# Replacements in a minibinder against steroid Delta-isomerase

The target is bacterial steroid Delta-isomerase.

Target sequence: MPTSADMKAVMTRYAALVSAGDAEAVVALYADNATIEDPVGAPIQSGREAIVKFYQGACASGVKIKVLSGPYGSFGNSAAMTAEVLVDVPGQGPTRIELIEVMEFDAQGKISAMRAYWAQEDMKPA

Starting binder, the first reference: MTEEQKEVLRALRVIKEKLLRIKRNGRYDGKKEVRALLFLLYIHASMIYYEYPDDPNAEELEAEFEEAIELAEEVYDALEDADDDDDDDDD

A model of the two together, with the target as the first chain:
Amino acid sequence: MPTSADMKAVMTRYAALVSAGDAEAVVALYADNATIEDPVGAPIQSGREAIVKFYQGACASGVKIKVLSGPYGSFGNSAAMTAEVLVDVPGQGPTRIELIEVMEFDAQGKISAMRAYWAQEDMKPA
Amino acid sequence: MTEEQKEVLRALRVIKEKLLRIKRNGRYDGKKEVRALLFLLYIHASMIYYEYPDDPNAEELEAEFEEAIELAEEVYDALEDADDDDDDDDD
Repeated sequence: MPTSADMKAVMTRYAALVSAGDAEAVVALYADNATIEDPVGAPIQSGREAIVKFYQGACASGVKIKVLSGPYGSFGNSAAMTAEVLVDVPGQGPTRIELIEVMEFDAQGKISAMRAYWAQEDMKPA
Repeated sequence: MTEEQKEVLRALRVIKEKLLRIKRNGRYDGKKEVRALLFLLYIHASMIYYEYPDDPNAEELEAEFEEAIELAEEVYDALEDADDDDDDDDD
């Protein structure tokens, strides 16, 4: 089981790897059967193929993630942070989203679920 | 239509135009651009599924979104097939 410090380190590394455009390294942080719900309420992406497509797309879009607070660990197998996501949206231009990102981890310390809390009104011009 | 719905519709239209241009041009890096466009379609999903379930404008947005997704997958598959054919032709 991952420690609180282990989970915080994975989330910090995740933000850096996405910002670096290293989709393969980001996907390697995930369990094969993991899920992505981003934003919460959108269709859930599940499994390795979907996770690969998701992060290849995010990295190809030039997404940058900056941790605003945390990461915060727990006595369980979940951790969270608040973050700023920067992305260029066609028809809108440079866009900033402030969100909360929550991750669950499996016994091997891989991300087993990721949930991002934001909605349309959280998308602001950057 | 709300301002948020107008922004989503505008983004969907721009994305569909970009996908059609990729389909015509067959650019060497077009698969990466299609993946980026699919990701950007995904980040608009919450407006389409949940914001206004009884709003007739939501039905229009959903139809536009589904068309964009289908086009993106079609274009991606065509680009992937072309890459396979190029490898075979080089032999």

All structures and binding outcomes here are computed predictions, not measurements.

## Asparagine in place of Arg35, tryptophan in place of Ser46

Both replacements fall in the binder's second helix, where Arg35 hydrogen-bonds to and rests against target Gln56, and Ser46 grazes target Pro39. It would seem that the pair leaves predicted affinity lower. The mutant cannot be placed reliably on the target. Shortening residue 35 could cost a hydrogen bond and an indole at 46 could crowd the interface, but the effects cannot be separated.

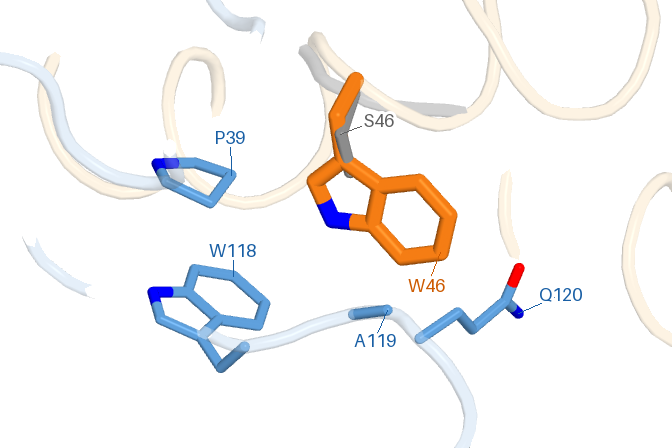
Tryptophan in place of Ser46 near target Pro39, Trp118, Ala119 and Gln120, with the old side chain gray, the new one orange and target residues blue. Here and below, any dashes link polar atoms that lie close in one sampled model; the text follows the consensus of the predictions, so the two can differ.

## Serine in place of Ala11, glutamine in place of Tyr42

Ala11, in the first helix, just reaches target Pro90. Tyr42, in the second, hydrogen-bonds to the backbone of target Pro43 and lies against Gln45. With both replacements, predicted binding rises sharply, and this mutant becomes the reference. Ser11 hydrogen-bonds to the Pro90 backbone, while Gln42 keeps only a glancing contact with Gln45. The new hydroxyl may anchor the first helix, though shedding the bulky ring could matter just as much.

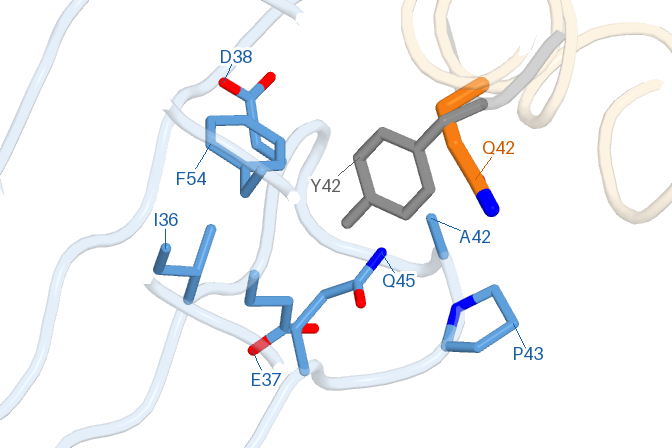
Glutamine in place of Tyr42, with target residues including Pro43, Gln45 and Phe54.

## Phenylalanine in place of Ser11, glutamine in place of Ala36

Ser11 makes that bond to the target's Pro90 backbone, and Ala36 in the second helix sits against target Ala60 and Ser61, with a backbone hydrogen bond to the latter. The computed result is a large loss relative to the reference. No trustworthy binding pose emerges. Two small, close-fitting residues have grown, and either might hold the binder off the surface.

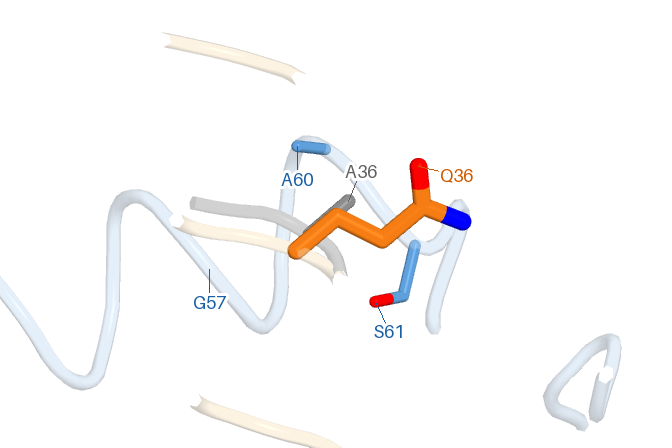
Glutamine in place of Ala36 beside target Gly57, Ala60 and Ser61.

## Threonine in place of Val8

Val8, in the first helix, brushes target Gln92 and Gln120. With threonine here, the binder is expected to outbind the reference by a wide margin, and the replacement is carried forward.

Thr8 itself only grazes Gln92, but the binder's Ala45, Ser46 and Tyr49 now meet target Pro39, Ala119 and Pro43, respectively. Binder Lys18 leaves Pro90, and Glu51 is no longer close to the like-charged target Glu121. Threonine is roughly valine with a hydroxyl for one methyl, so a small polar group beside these glutamines perhaps lets the whole binder seat better.

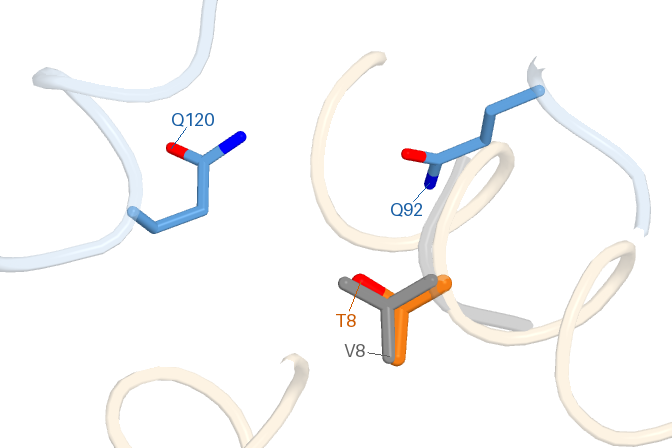
Threonine in place of Val8 near target Gln92 and Gln120.

## Methionine in place of Ile43

Ile43, in the second helix, packs against target Trp118 and Met123. Methionine appears to leave modelled affinity far lower. It reaches Val87 and Trp118 but loses Met123, and binder Lys18 returns to Pro90. Both side chains are hydrophobic, so shape is the likely issue: compact, branched isoleucine may fit this patch better than a flexible chain.

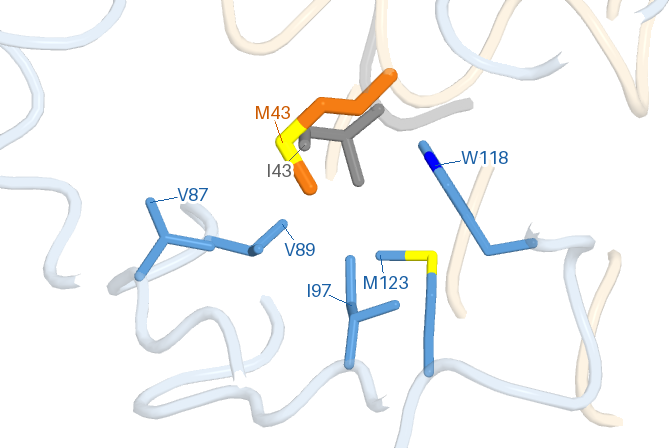
Methionine in place of Ile43 among target Val87, Trp118 and Met123.

## Isoleucine in place of Thr8

Thr8 has only its light contact with target Gln92. Isoleucine on the binder sends predicted binding steeply down. Ile8 brushes both Gln92 and Gln120, as valine did. Binder Ile43 gains Val87, but Ala45 loses Pro39, and Ser46 shifts onto Pro39, giving up Ala119 and a hydrogen bond to the Gln120 backbone. A larger, nonpolar residue here seems to unsettle the second helix.

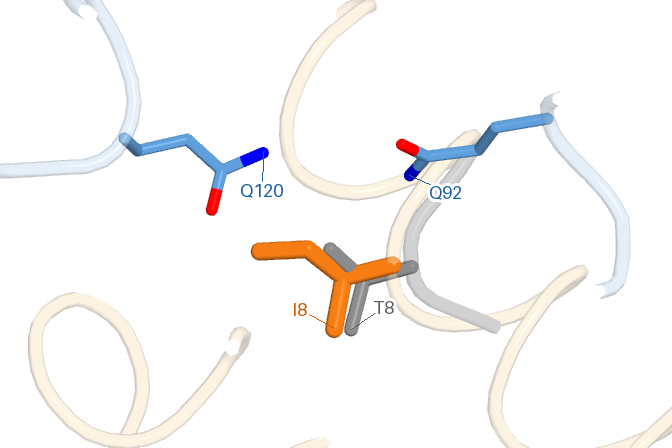
Isoleucine in place of Thr8 near target Gln92 and Gln120.

## Alanine in place of Glu7

Glu7, in the first helix, has a backbone hydrogen bond with target Gln92. For the alanine mutant, the computed result is a loss relative to the reference, which keeps Glu7. Ala7 retains the bond and also packs against Gln92, while binder Ile43 loses Trp118. That distant change may matter, but the local contacts do not explain the drop.

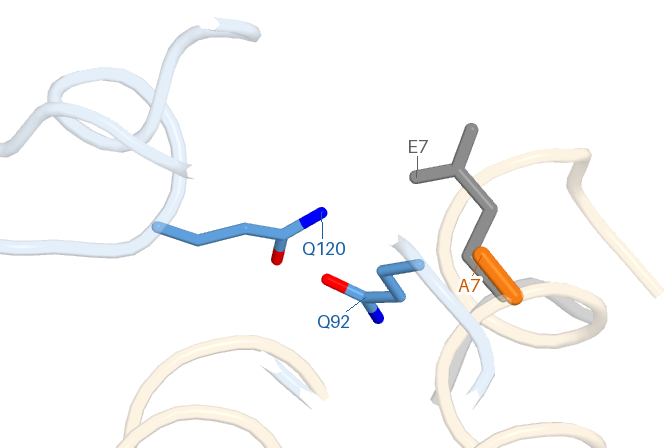
Alanine in place of Glu7 near target Gln92 and Gln120.

## Threonine in place of Ser46

Ser46 lies against target Ala119 and hydrogen-bonds to the backbone of Gln120. Carrying threonine instead, the binder is expected to fall far short of the reference. Locally it looks well connected: Thr46 touches Pro39, Trp118, Ala119 and Gln120, keeps the backbone bond and adds another to Gln120. Yet binder Glu4, Ile43 and Ala45 lose Gln120, Trp118 and Pro39, respectively. The extra methyl probably makes room for itself at their expense.

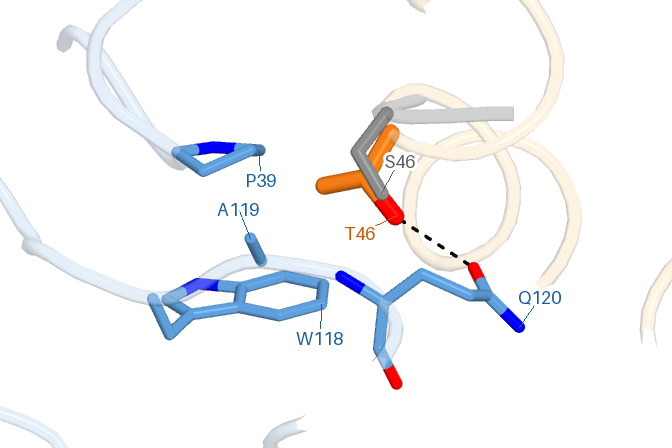
Threonine in place of Ser46 among target Pro39, Trp118, Ala119 and Gln120.

## Isoleucine in place of Thr8, methionine in place of Ile43

Thr8 skims target Gln92, and Ile43 rests on target Trp118 and Met123. Together the replacements seem to leave predicted affinity much lower, as each does alone. Ile8 now presses against Gln120 and Met43 against Val87. Binder Arg35, Ala45 and Ser46 lose their packing with Lys53, Pro39 and Ala119, suggesting a disturbance along the second helix.

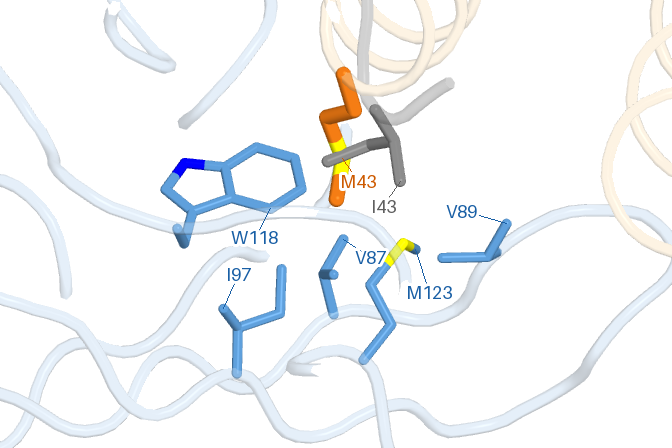
Methionine in place of Ile43 in the double mutant, with target Val87, Trp118 and Met123.

## Lysine in place of Arg10

Arg10, in the first helix, lies against target Gly91 and hydrogen-bonds to its backbone. With lysine, modelled binding is about flat, and the reference keeps arginine. Lys10 preserves the packing without the hydrogen bond, so that bond appears dispensable, at least when a long, positive side chain remains.

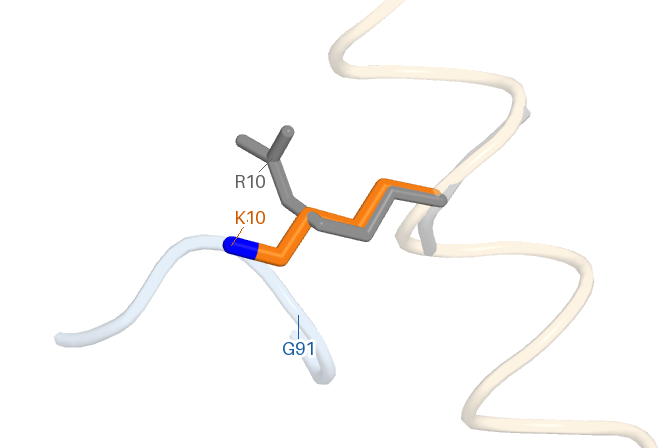
Lysine in place of Arg10 beside target Gly91.

## Isoleucine in place of Leu40, methionine in place of Ile43

Leu40, in the second helix, spans target Ser61 and Pro90, a turn away from Ile43 on target Trp118 and Met123. The computed result for this pair is a loss relative to the reference. Ile40 keeps only Pro90 and Met43 only Met123. Binder Lys18 and Met47 gain Pro90 and Met123, but Ala45 and Ser46 lose their target contacts. Met43 could account for the decline, which is milder than with methionine alone, so Ile40 need not be harmful.

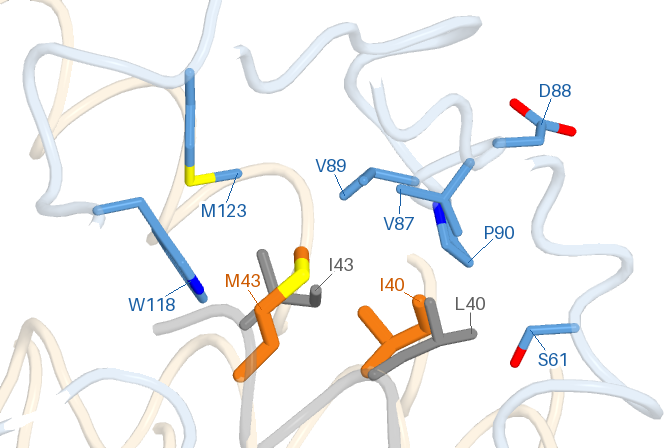
Isoleucine in place of Leu40 and methionine in place of Ile43, with target Ser61, Pro90, Trp118 and Met123.

## Asparagine in place of Asp91

Asp91 ends the binder's acidic tail and has no lasting contact with the target. With asparagine there, the binder is expected to track the reference closely, and the replacement is not kept. Asn91 also stays clear of the target, which presumably explains why removing this charge matters so little.

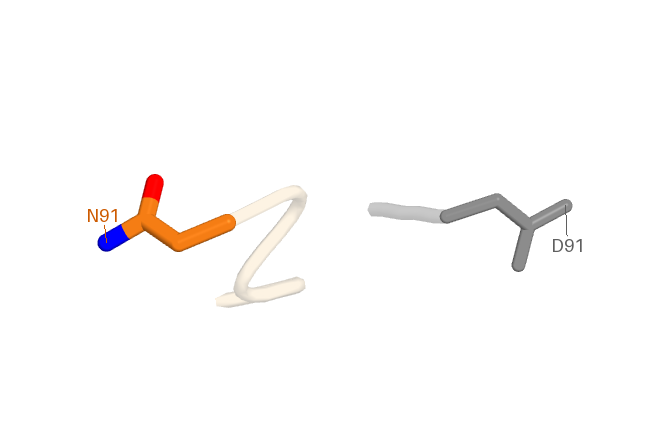
Asparagine in place of Asp91, with the old binder laid onto the new pose and no target residue near enough to draw.

## Isoleucine in place of Met47

Met47, in the second helix, packs against target Gln120. Isoleucine would seem to leave predicted affinity far lower. It still touches Gln120, but binder Leu40, Ala45 and Ser46 lose Ser61, Pro39 and Ala119. Lys18 and Ser46 pick up Pro90 and Pro39, and Glu51 again approaches target Glu121. Branching close to the backbone may prevent the fit that methionine's flexibility allows.

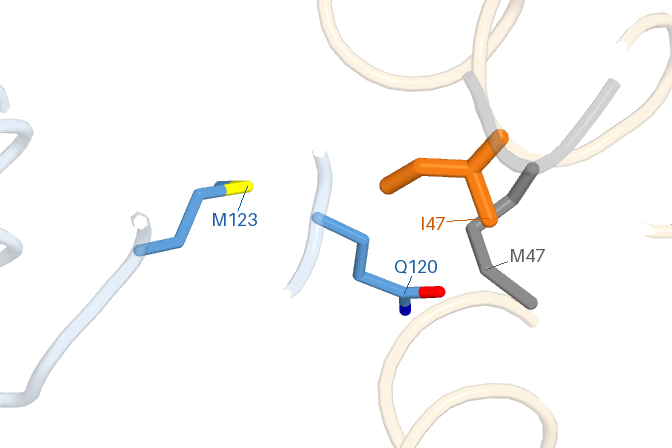
Isoleucine in place of Met47 near target Gln120 and Met123.

## Isoleucine in place of Met47, asparagine in place of Asp91

Met47 rests on target Gln120, while binder Asp91 has no steady partner. With both replaced, computed binding is sharply down against the reference. Ile47 keeps Gln120, Asn91 remains free, and binder Ile43 loses Trp118. The single mutants point to Ile47 as the likely cause.

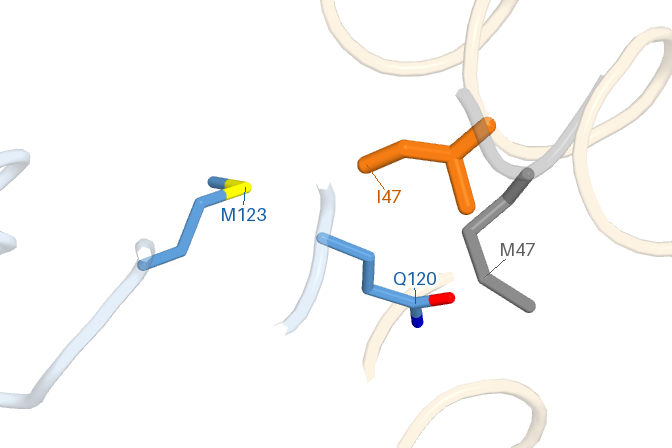
Isoleucine in place of Met47 in the double mutant, near target Gln120 and Met123.

## Threonine in place of Ser46, valine in place of Phe65

Ser46 contacts target Ala119 and the Gln120 backbone, whereas Phe65, in the third helix, makes no sustained target contact. The predicted result is a loss relative to the reference. Thr46 now touches only Pro39, and Val65 stays off the interface. Binder Ser11, Lys18 and Met47 gain Gln92, Pro90 and Trp118, while Glu4, Leu40 and Ile43 lose Gln120, Ser61 and Trp118. Threonine again seems to shift the fit, though the contacts do not show why this loss is smaller than with Thr46 alone.

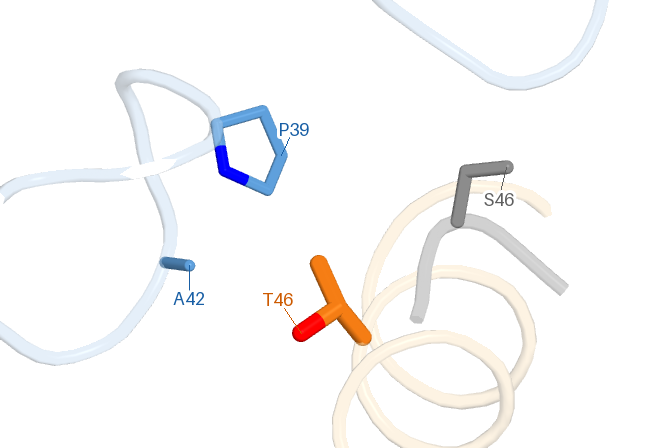
Threonine in place of Ser46 near target Pro39 and Ala42, with the old binder laid onto the new pose.

## Tryptophan in place of Ala36, lysine in place of Leu40

Ala36 fits against target Ala60 and Ser61, and Leu40 against target Ser61 and Pro90. As long as both replacements are present, the binder is expected to do far worse than the reference. Its position on the target becomes uncertain. Tryptophan may be too large for this close approach, and lysine may bury a charge; either could be responsible.

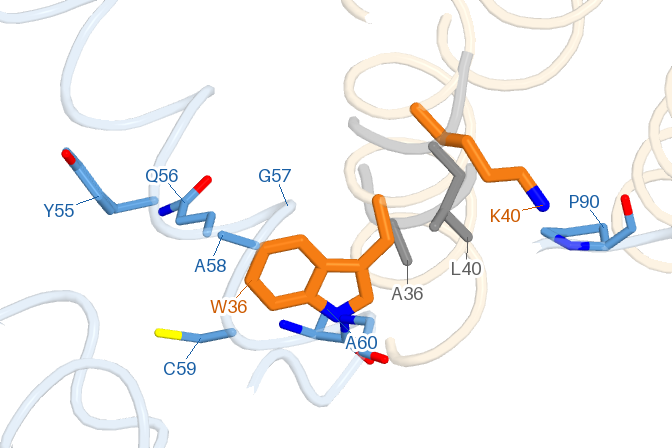
Tryptophan in place of Ala36 and lysine in place of Leu40, laid onto the earlier design's pose near target Ala60, Ser61 and Pro90.

## Tryptophan in place of Arg35

Arg35 lies along target Lys53 and Gln56 and hydrogen-bonds to Gln56, despite sharing the lysine's positive charge. Tryptophan appears to leave modelled affinity much lower. It packs against Gln56 and Ala60 without the hydrogen bond, and binder Leu40, Ala45 and Ser46 lose Ser61, Pro39 and Ala119. Arginine's reach and polar tip seem to outweigh any repulsion.

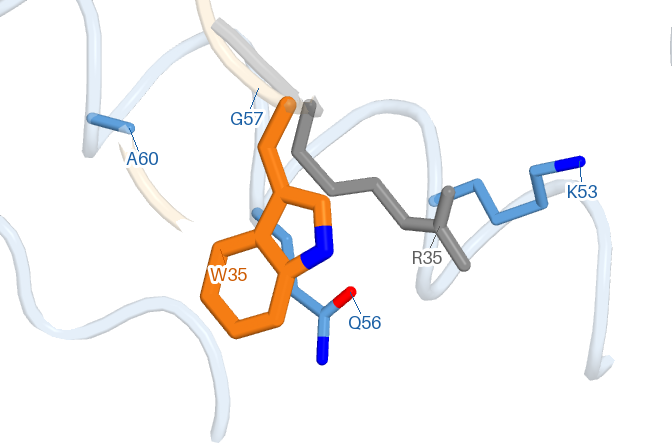
Tryptophan in place of Arg35 beside target Lys53, Gln56 and Ala60.

## Glutamine in place of Thr8

Thr8 makes only glancing contact with target Gln92. With glutamine, predicted binding falls far below the reference. Gln8 packs against and hydrogen-bonds to Gln120, and binder Lys18, Ser46 and Met47 gain Pro90, Pro39 and Met123. However, Leu40, Ala45 and Ser46 lose Ser61, Pro39 and Ala119. Polarity alone is apparently insufficient. Valine, isoleucine and glutamine all reach Gln120, so threonine's advantage may lie in staying clear of it.

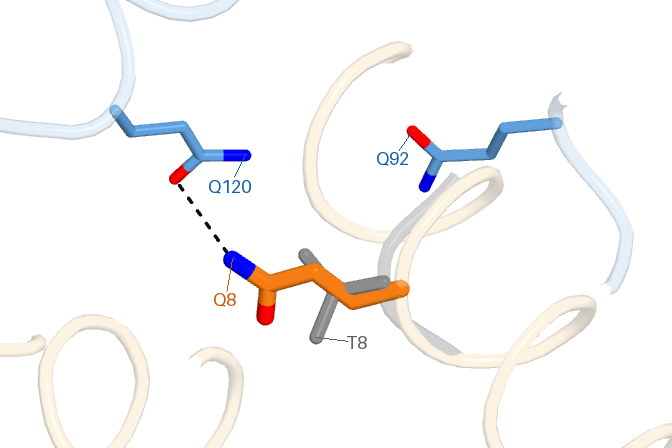
Glutamine in place of Thr8 near target Gln92 and Gln120.

## What the predictions favor against this target

The best design carries Thr8, Ser11 and Gln42. Its modelled interface is confident, and it is predicted to bind far better than the starting binder.

Final sequence: MTEEQKETLRSLRVIKEKLLRIKRNGRYDGKKEVRALLFLLQIHASMIYYEYPDDPNAEELEAEFEEAIELAEEVYDALEDADDDDDDDDD

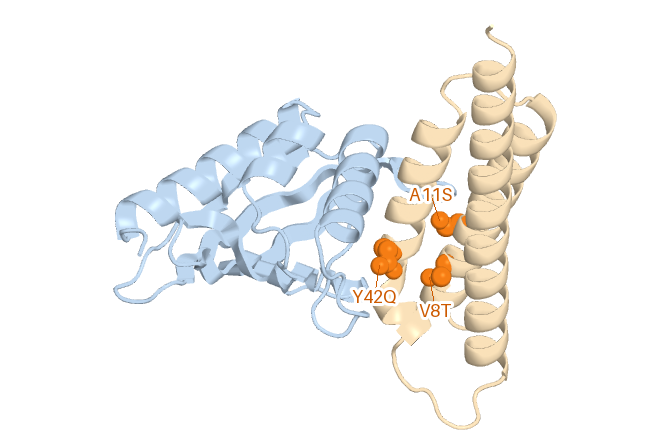
The whole final complex, with the target pale blue, the binder pale orange and side chains that differ from the start as orange spheres.

Along the binder's first helix, the predictions favor small, polar threonine at 8, glutamate over alanine at 7, and either arginine or lysine at 10. Ser11 bonds to the target's Pro90 backbone, although its benefit is never separated from that of Gln42. Val14 and Ile15, both untested, add nonpolar packing against Pro90.

The second helix carries most of the interface. The predictions favor long, polar Arg35 at target Gln56, branched Ile43 on Trp118 and Met123, small Ser46 at the Gln120 backbone, and flexible Met47 against Gln120. Phe39, also untested, covers target Phe54, Gly57, Ala58, Ser61 and Val63, flanked by small Ala36 and hydrophobic Leu40.

The predictions argue against extra bulk at 8 and 46, methionine at 43, isoleucine at 47 and tryptophan at 35. Paired replacements also caution against large residues at 11 and 36 or a charge at 40. Above all, they disfavor gaining a local contact at the cost of the second helix's fit against target Pro39, Trp118 and Ala119.